# Nanobody substitutions at the interface with an MbtH domain protein

The target was a bacterial MbtH domain protein, possibly a single domain of a longer chain. Its binding site spanned several β-strands, their neighbouring loops and the end of a helix.

Target sequence: MNELVQRLSEGEHPVEASLRPEKTATALKESIDRGYVHIKFTDTRGGTDLGVRLDREASNFNEADFEHQTGKVQLVGNLTLNYVKVRCIADIDLATLEGKGYLEPVEA

Starting binder, a 115-residue nanobody (VHH): QLQLVESGGGLVQAGGSMRLSCAASRNIDKYYVGWHRQAPGKQRELVAKIFREFPNYADSVKGRFTISRDNTKNTVYLQMNSLKVEDTAVYYCAAGRSSNDWAYWGQGTQVTVSS

Computed backbone of the complex, before any changes:
């Protein structure tokens, strides 16, 4: 298995929402509404910025207040990283747009 | 294989409280775990689920039921408060690697709420 995929699949890793032009909870909400969010793993060299196709059924927004930038979200989605299909799990604090996450390979 | 065993069911008066437990045979940190119920003549329905630190509740139980987990015991709990007769059902614990794929099920525990 690819070394980066294996590394990001073991344990918990610091993540942040990667947003442009501004890093705001409103921008994150717009990305969520589009069904595609960028999650950056910040504990790799230069960071690992991943575009994640969001799975709304697997995600959880019930504790989020995007207008007041409070609460938290659980983002769950899919991508392919270095030819490995993975699921990305990221729990993000809306006040900081940072949190913890990991990858999970979905093929045997 | 992941095995799930429910406990804590029984008879309780309306307005009362009851706590169900779901013990897993191994680590469940990366599993969605949900409590489902089936009343006589009705379809099975999800009442609460939890993944990591994020619970989700059916509208019918929101504010009355609390799902929680103790990863040191590989156990998920359902605290049921302000019980109503309509909460009477067999309650099942289920687990899966995605929120809509309940691959593993327990045997069920009966909850009966008397008026």
């Amino acid at each position: 298995m690819n070394e980066l995929v294996q590394r990001l699949s073991e344990g918990e890793h610091p993540v942040e929402a990667s947003l442009r032009p501004e890093k705001t909870a409103t921008a994150l909400k717009e990305s969520i509404d589009r069904g595609y969010v960028h999650i950056k793993f910040t504990d790799t060299r230069g960071g690992t910025d991943l575009g994640v196709r969001l799975d709304r059924e697997a995600s959880n927004f019930n504790e989020a207040d995007f207008e007041h930038q409070t609460g938290k979200v659980q983002l769950v989605g899919n991508l392919t990283l270095n030819y490995v299909k993975v699921r990305c799990i990221a729990d993000i604090d809306l006040a900081t747009l940072e949190g913890k996450g990991y990858l999970e390979p979905v093929e045997a | 294989q992941l095995q799930l065993v429910e406990s804590g069911g029984g008879l309780v008066q309306a307005g009362g409280s009851m706590r169900l437990s779901c013990a897993a045979s191994r680590n469940i940190d990366k599993y969605y775990v949900g409590w489902h119920r089936q009343a006589p003549g009705k379809q099975r329905e999800l009442v609460a689920k939890i993944f990591r630190e994020f619970p989700n509740y059916a509208d019918s139980v929101k504010g009355r039921f609390t799902i929680s987990r103790d990863n040191t015991k590989n156990t998920v709990y359902l605290q049921m408060n302000s019980l109503k007769v309509e909460d009477t059902a067999v309650y099942y614990c289920a687990a899966g690697r995605s929120s809509n794929d309940w691959a593993y099920w327990g045997q069920g525990t009966q909850v009966t709420v008397s008026s």

Residues are numbered sequentially along each chain, not by an antibody scheme. All structures and effects on binding came from prediction, and none from a laboratory experiment. Each trial made one substitution in the parent, meaning the best design up to that point.

## CDR3 and CDR2 across the site

Trial 1 tested R97N in CDR3, which ranked far below the parent for predicted binding. Arg97 had formed a salt bridge with target Glu104 and a backbone hydrogen bond to target Arg87, despite their like charges. The variant could not be placed reliably, plausibly because short, neutral asparagine cannot supply that salt bridge.

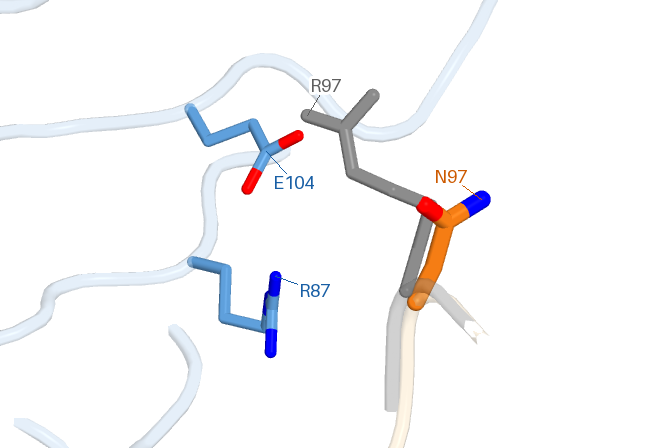
R97N beside target Arg87 and Glu104, with the old side chain gray, the new one orange and target residues blue. Dashes in these pictures mark polar contacts in a single prediction; a bond that most other predictions lack is treated as absent in the text.

In trial 2, the binder bearing F54Q in CDR2 was predicted to engage the target far less tightly than the parent. Phe54 had rested against target Asn60, Lys72, Val73, Gln74 and Asp91. No dependable complex emerged, suggesting that this largely polar patch still offers carbon surfaces better covered by a flat ring than by a flexible amide.

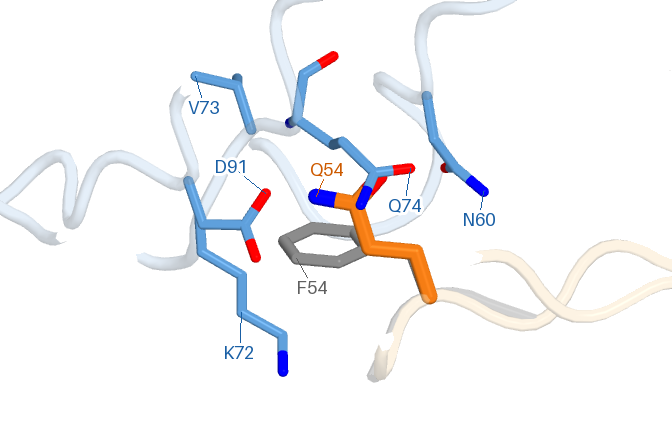
F54Q among target Asn60, Lys72, Val73, Gln74 and Asp91.

S99N in CDR3, trial 3, left the nanobody a stronger predicted binder and was carried forward. Ser99 had hydrogen-bonded to the backbone of target Glu57 and Ala58. Asn99 kept the Glu57 bond and the packing against Ala58, but both it and binder Tyr32 lost their hydrogen bonds to Ala58. These contacts did not explain the gain.

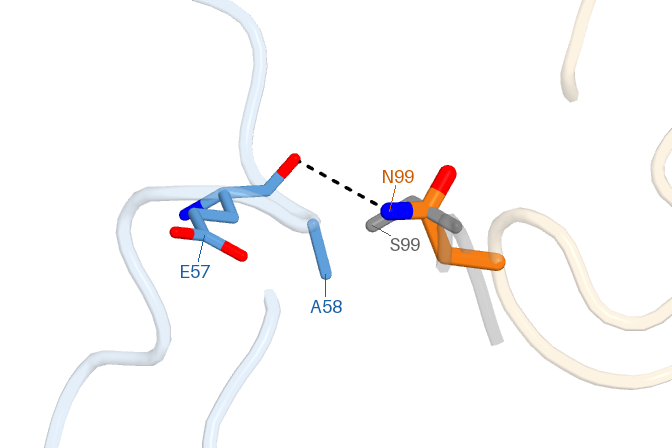
S99N beside target Glu57 and Ala58.

## CDR2 on the strands and adjoining loops

In trial 4, the predicted effect of R52Y on affinity was strongly detrimental. Arg52 had formed salt bridges with target Glu12 and Asp91 while lying against Ile89, Asp91 and Tyr102. Tyrosine offers packing surface but no positive charge, which may be why the variant had no convincing binding mode.

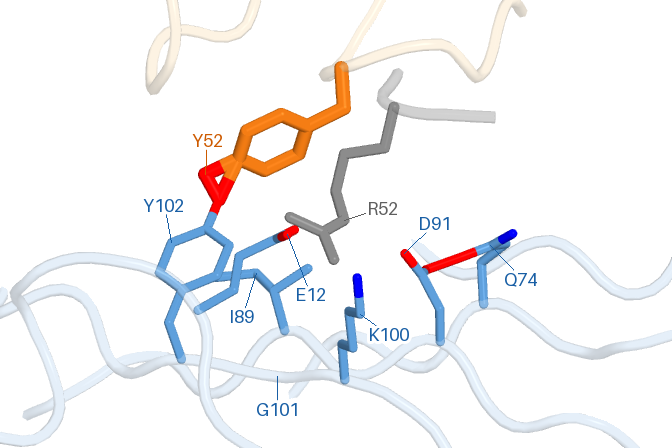
R52Y with target Glu12, Ile89, Asp91 and Tyr102.

The affinity of the F54L variant, trial 5, was estimated to be far lower than the parent's. Its position on the target was uncertain. Leucine is hydrophobic, but its smaller, branched side chain probably could not reproduce the ring's broad contact along target Lys72, Val73 and Gln74.

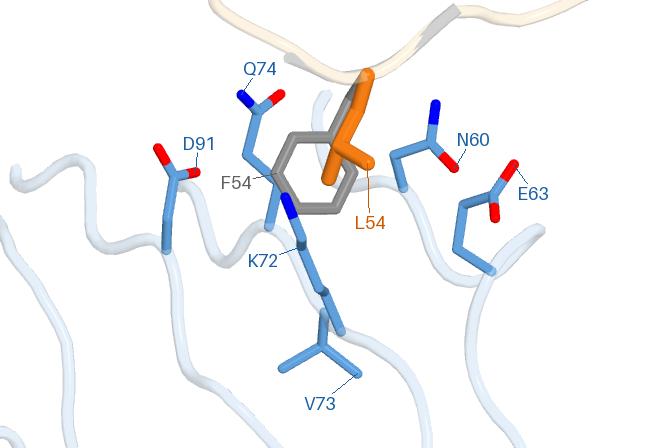
F54L near target Asn60, Lys72, Val73, Gln74 and Asp91.

Introduced into the parent in trial 6, R52F greatly loosened predicted binding. No reliable arrangement was found. A phenyl ring might suit target Ile89 and Tyr102, but would presumably leave the acidic Glu12 and Asp91 without the countercharge arginine had provided.

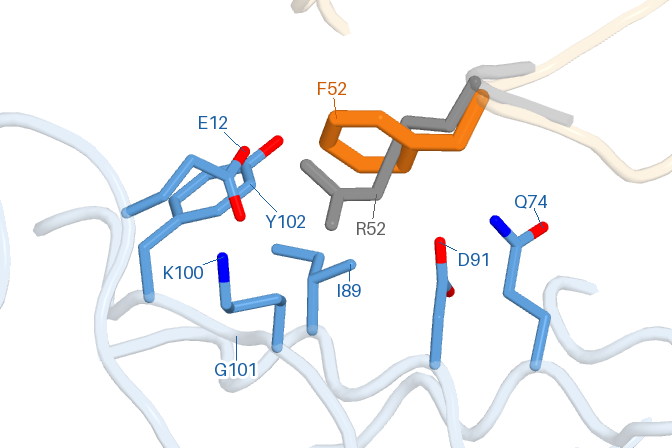
R52F among target Glu12, Ile89, Asp91 and Tyr102.

Benchmarked against the parent in trial 7, R52K ranked far lower for predicted binding. The variant lacked a well-defined complex even though it kept the charge. Arginine's longer reach and flat guanidinium group may be needed to engage target Glu12 and Asp91 together.

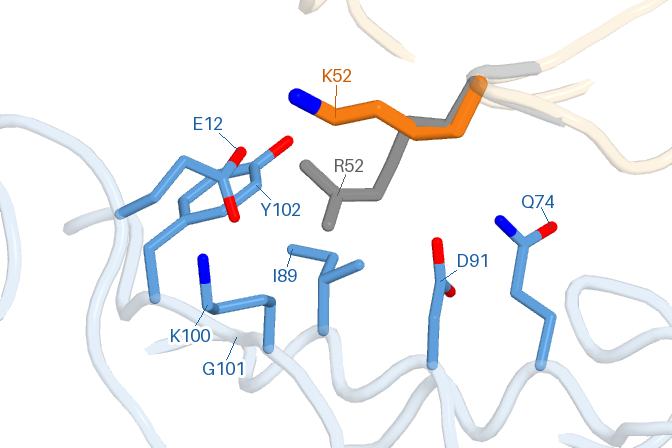
R52K near target Glu12, Ile89, Asp91 and Tyr102.

The binder bearing R52L, trial 8, was expected to hold the target far less tightly than the parent. Its placement was unreliable. Leucine has neither the charge for target Glu12 and Asp91 nor arginine's length, so it probably gave up packing as well as the salt bridges.

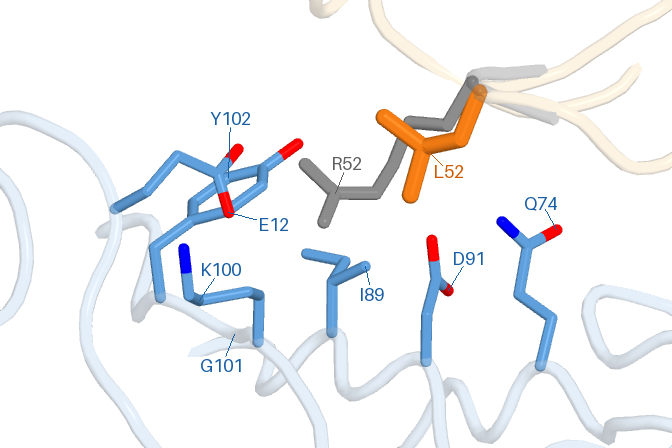
R52L with target Glu12, Ile89, Asp91 and Tyr102.

In trial 9, P55T made the nanobody a stronger predicted binder and joined S99N in the parent. The backbone of Pro55 had hydrogen-bonded to target Asn60. That of Thr55 bonded to Asn62 as well, and binder Asn56 gained a hydrogen bond to target Asn60. Replacing proline frees a backbone NH and relaxes the chain, which may have let CDR2 settle against this target loop.

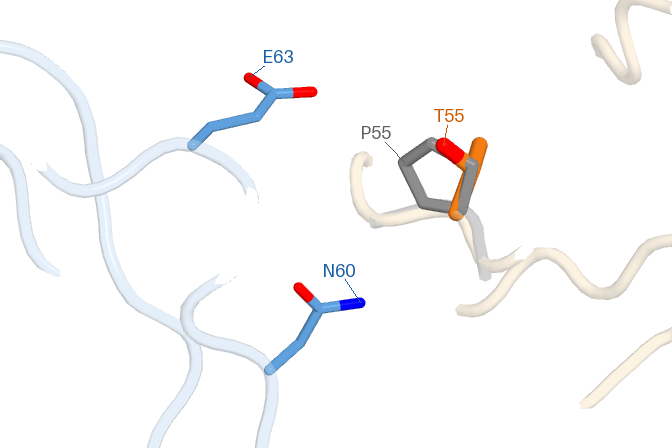
P55T beside target Asn60 and Glu63.

## CDR1 near target Ser9, and CDR3 near target Arg87

The computed effect of K30V in CDR1, trial 10, was a large loss of affinity. Lys30 had lain against target Tyr102 and hydrogen-bonded to the backbone of target Ser9, at the helix end. Valine is short and has no side-chain donor, a likely reason the variant found no clear position.

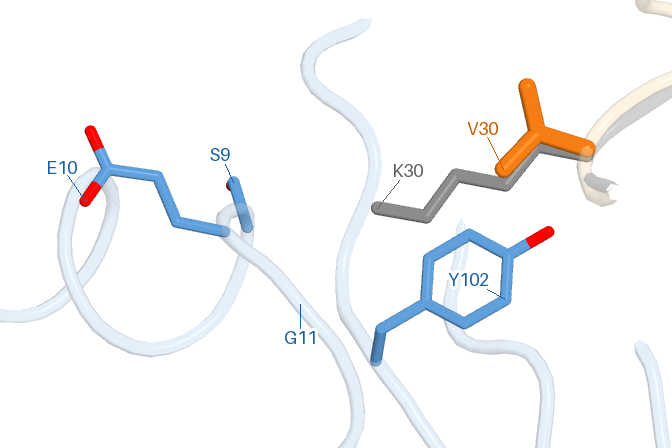
K30V near target Ser9, Glu10, Gly11 and Tyr102.

For S98V in CDR3, trial 11, affinity was estimated to be far below the parent's. Ser98 had made a hydrogen bond to target Arg87, and the variant gave no trustworthy complex. Valine both removes the hydroxyl and adds branched bulk, and this trial alone could not separate those effects.

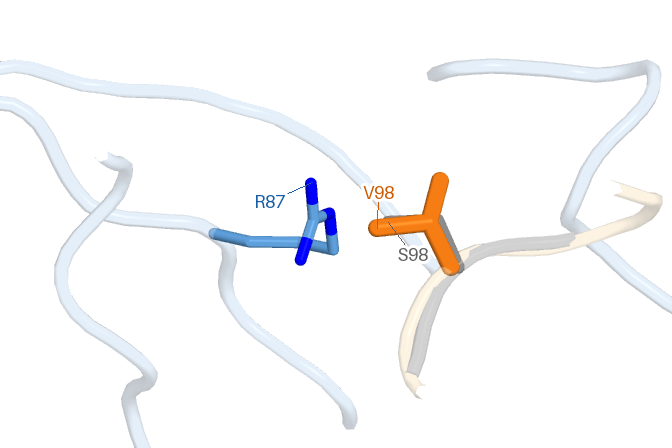
S98V beside target Arg87.

Built into the parent in trial 12, K30L sharply weakened modelled binding. The binding mode was left unresolved. Although longer than valine, leucine still cannot donate a side-chain hydrogen bond to target Ser9, suggesting that nonpolar surface beside target Tyr102 was not enough.

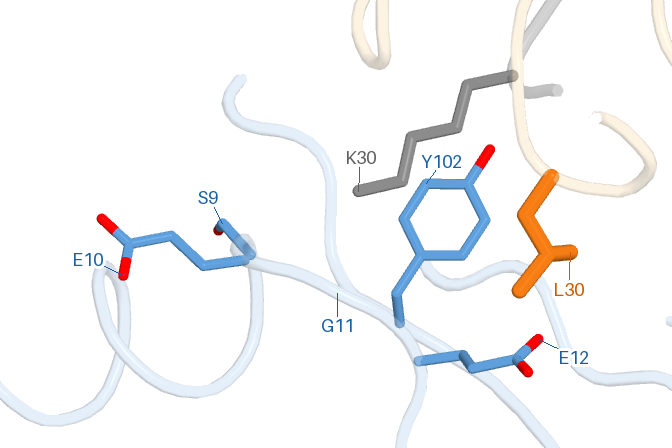
K30L with target Ser9, Glu10, Gly11, Glu12 and Tyr102.

Compared with the parent, the S98F variant of trial 13 ranked far lower for predicted binding. It could not be positioned with any certainty. A large ring may have crowded the space where serine had bonded to target Arg87, or distorted CDR3 next to binder Arg97.

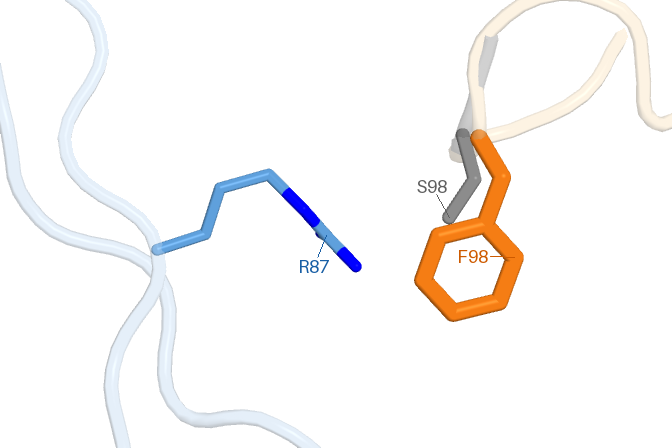
S98F beside target Arg87.

In trial 14, the binder bearing K30R was predicted to engage the target more tightly than the parent, and so replaced it. Arg30 retained lysine's contact with target Tyr102 and its hydrogen bond to the Ser9 backbone, and also bonded to the backbone of target Gly11. The guanidinium group spreads its donors more widely than lysine's amine, which probably suited this run of backbone carbonyls.

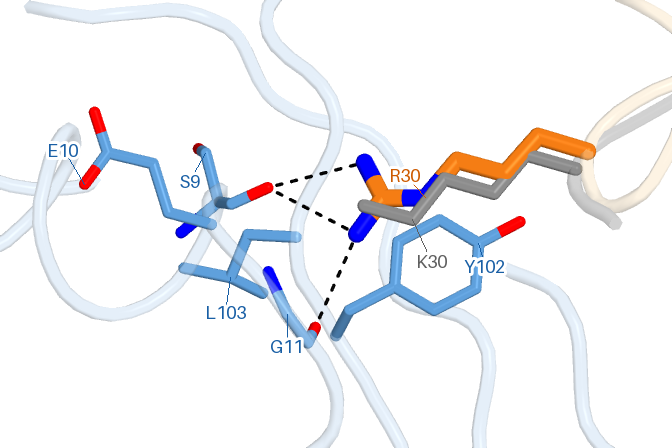
K30R near target Ser9, Glu10, Gly11, Tyr102 and Leu103.

## CDR2 beside target Lys72

F54N, trial 15, left the nanobody a much weaker predicted binder. No credible fit to the target emerged. Small, polar asparagine would probably leave bare much of the surface that phenylalanine had covered between target Asn60, Lys72 and Gln74.

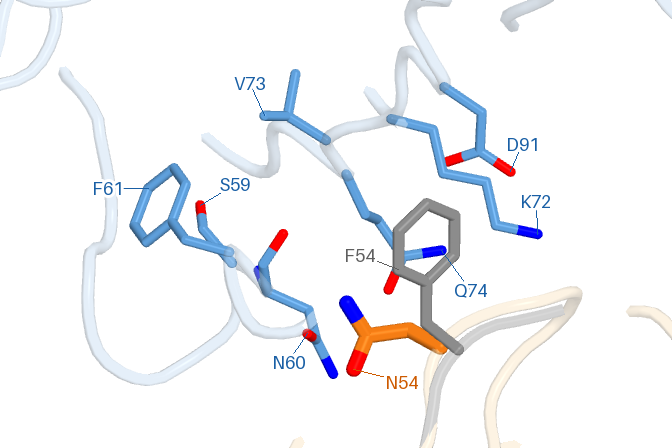
F54N among target Asn60, Lys72, Val73, Gln74 and Asp91.

For E53D in trial 16, essentially no effect on affinity was expected, and the parent kept Glu53. Glutamate had formed a salt bridge with target Lys72, whereas the shorter aspartate made a backbone hydrogen bond to it. Either the salt bridge contributed little or the new bond made up for it.

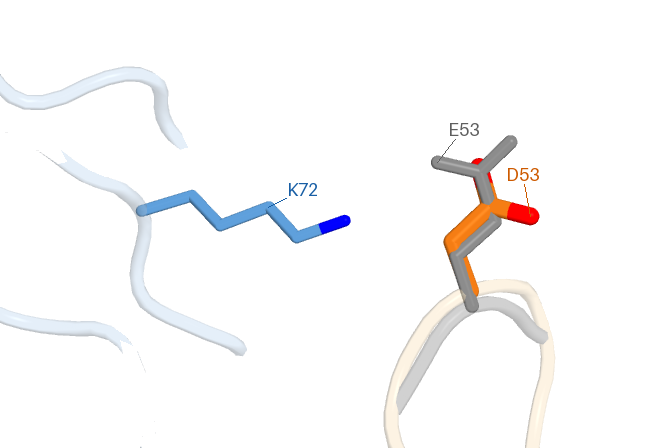
E53D beside target Lys72.

The F54H variant of trial 17 had an estimated affinity far lower than the parent's. Its orientation on the target was uncertain. Histidine is flat and aromatic but smaller and more polar than phenylalanine, so the patch around target Val73 appeared to need size and hydrophobicity as well as a ring.

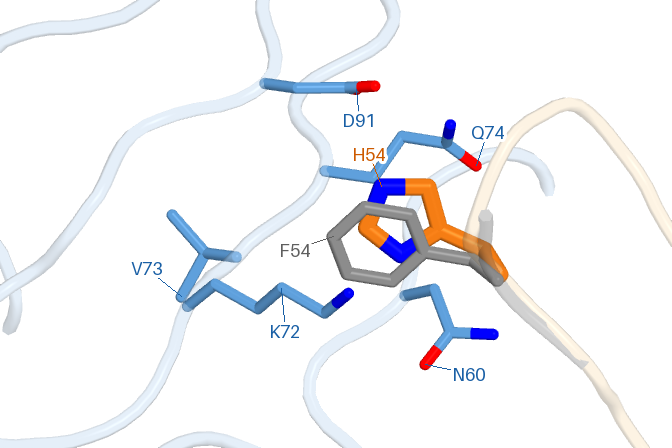
F54H with target Asn60, Lys72, Val73, Gln74 and Asp91.

## CDR3 between target Arg87 and Ala58

Placed in the parent in trial 18, S98A roughly preserved predicted binding and was not carried forward. In this parent Ser98 only grazed target Arg87, as did Ala98. The hydroxyl therefore seemed dispensable, pointing to bulk as the likelier problem with valine and phenylalanine, although those were tested in an earlier parent.

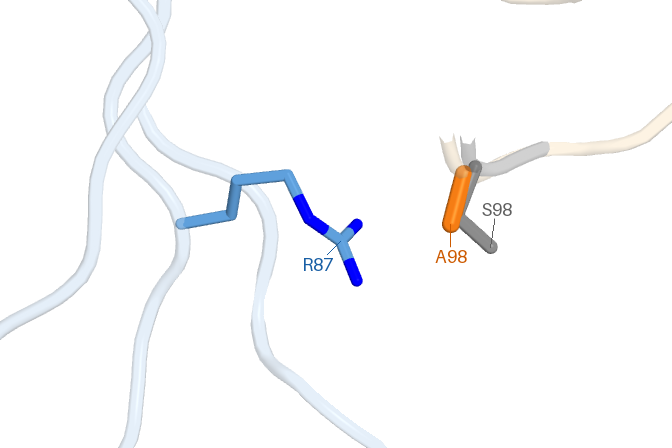
S98A beside target Arg87.

Set against the parent in trial 19, N99R ranked far lower for predicted binding. Asn99 had hydrogen-bonded to the backbone of target Glu57 and sat against Ala58, whereas the variant yielded no reliable complex. Arginine may have been too long for this close backbone contact, despite the acidic side chain nearby.

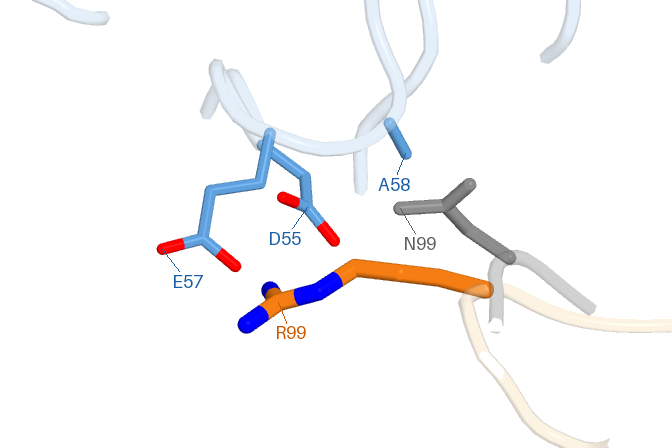
N99R near target Asp55, Glu57 and Ala58.

## The whole interface

The best design came from trial 14 and carried K30R, P55T and S99N. It ranked far above the starting binder for predicted binding, and its interface was modelled with confidence.

Final binder sequence: QLQLVESGGGLVQAGGSMRLSCAASRNIDRYYVGWHRQAPGKQRELVAKIFREFTNYADSVKGRFTISRDNTKNTVYLQMNSLKVEDTAVYYCAAGRSNNDWAYWGQGTQVTVSS

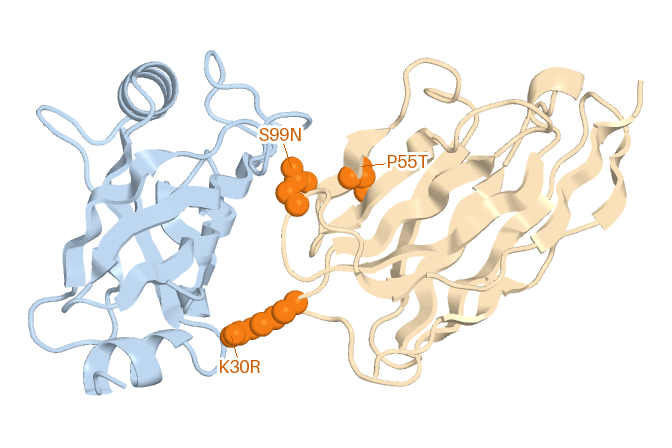
The final complex, with the target pale blue, the binder pale orange and the K30R, P55T and S99N side chains as orange spheres.

The predictions favoured an interface carried by binder Arg52 and Phe54 in CDR2, Arg30 in CDR1 and Arg97 in CDR3. Position 52 called for arginine against target Glu12 and Asp91, with even lysine falling far short. Position 54 called for a broad, nonpolar ring over target Lys72 to Gln74. At position 30, a long hydrogen-bond donor suited the target backbone at Ser9 and Gly11, while at 97 a long, positive side chain suited target Glu104.

Around these anchors, the predictions preferred threonine to proline at binder position 55, a small residue at 98 and asparagine at 99, and accepted either acidic residue at 53. They argued against removing the positive side chains at 30, 52 or 97, putting smaller or more polar residues at 54, adding bulk at 98, or placing arginine at 99.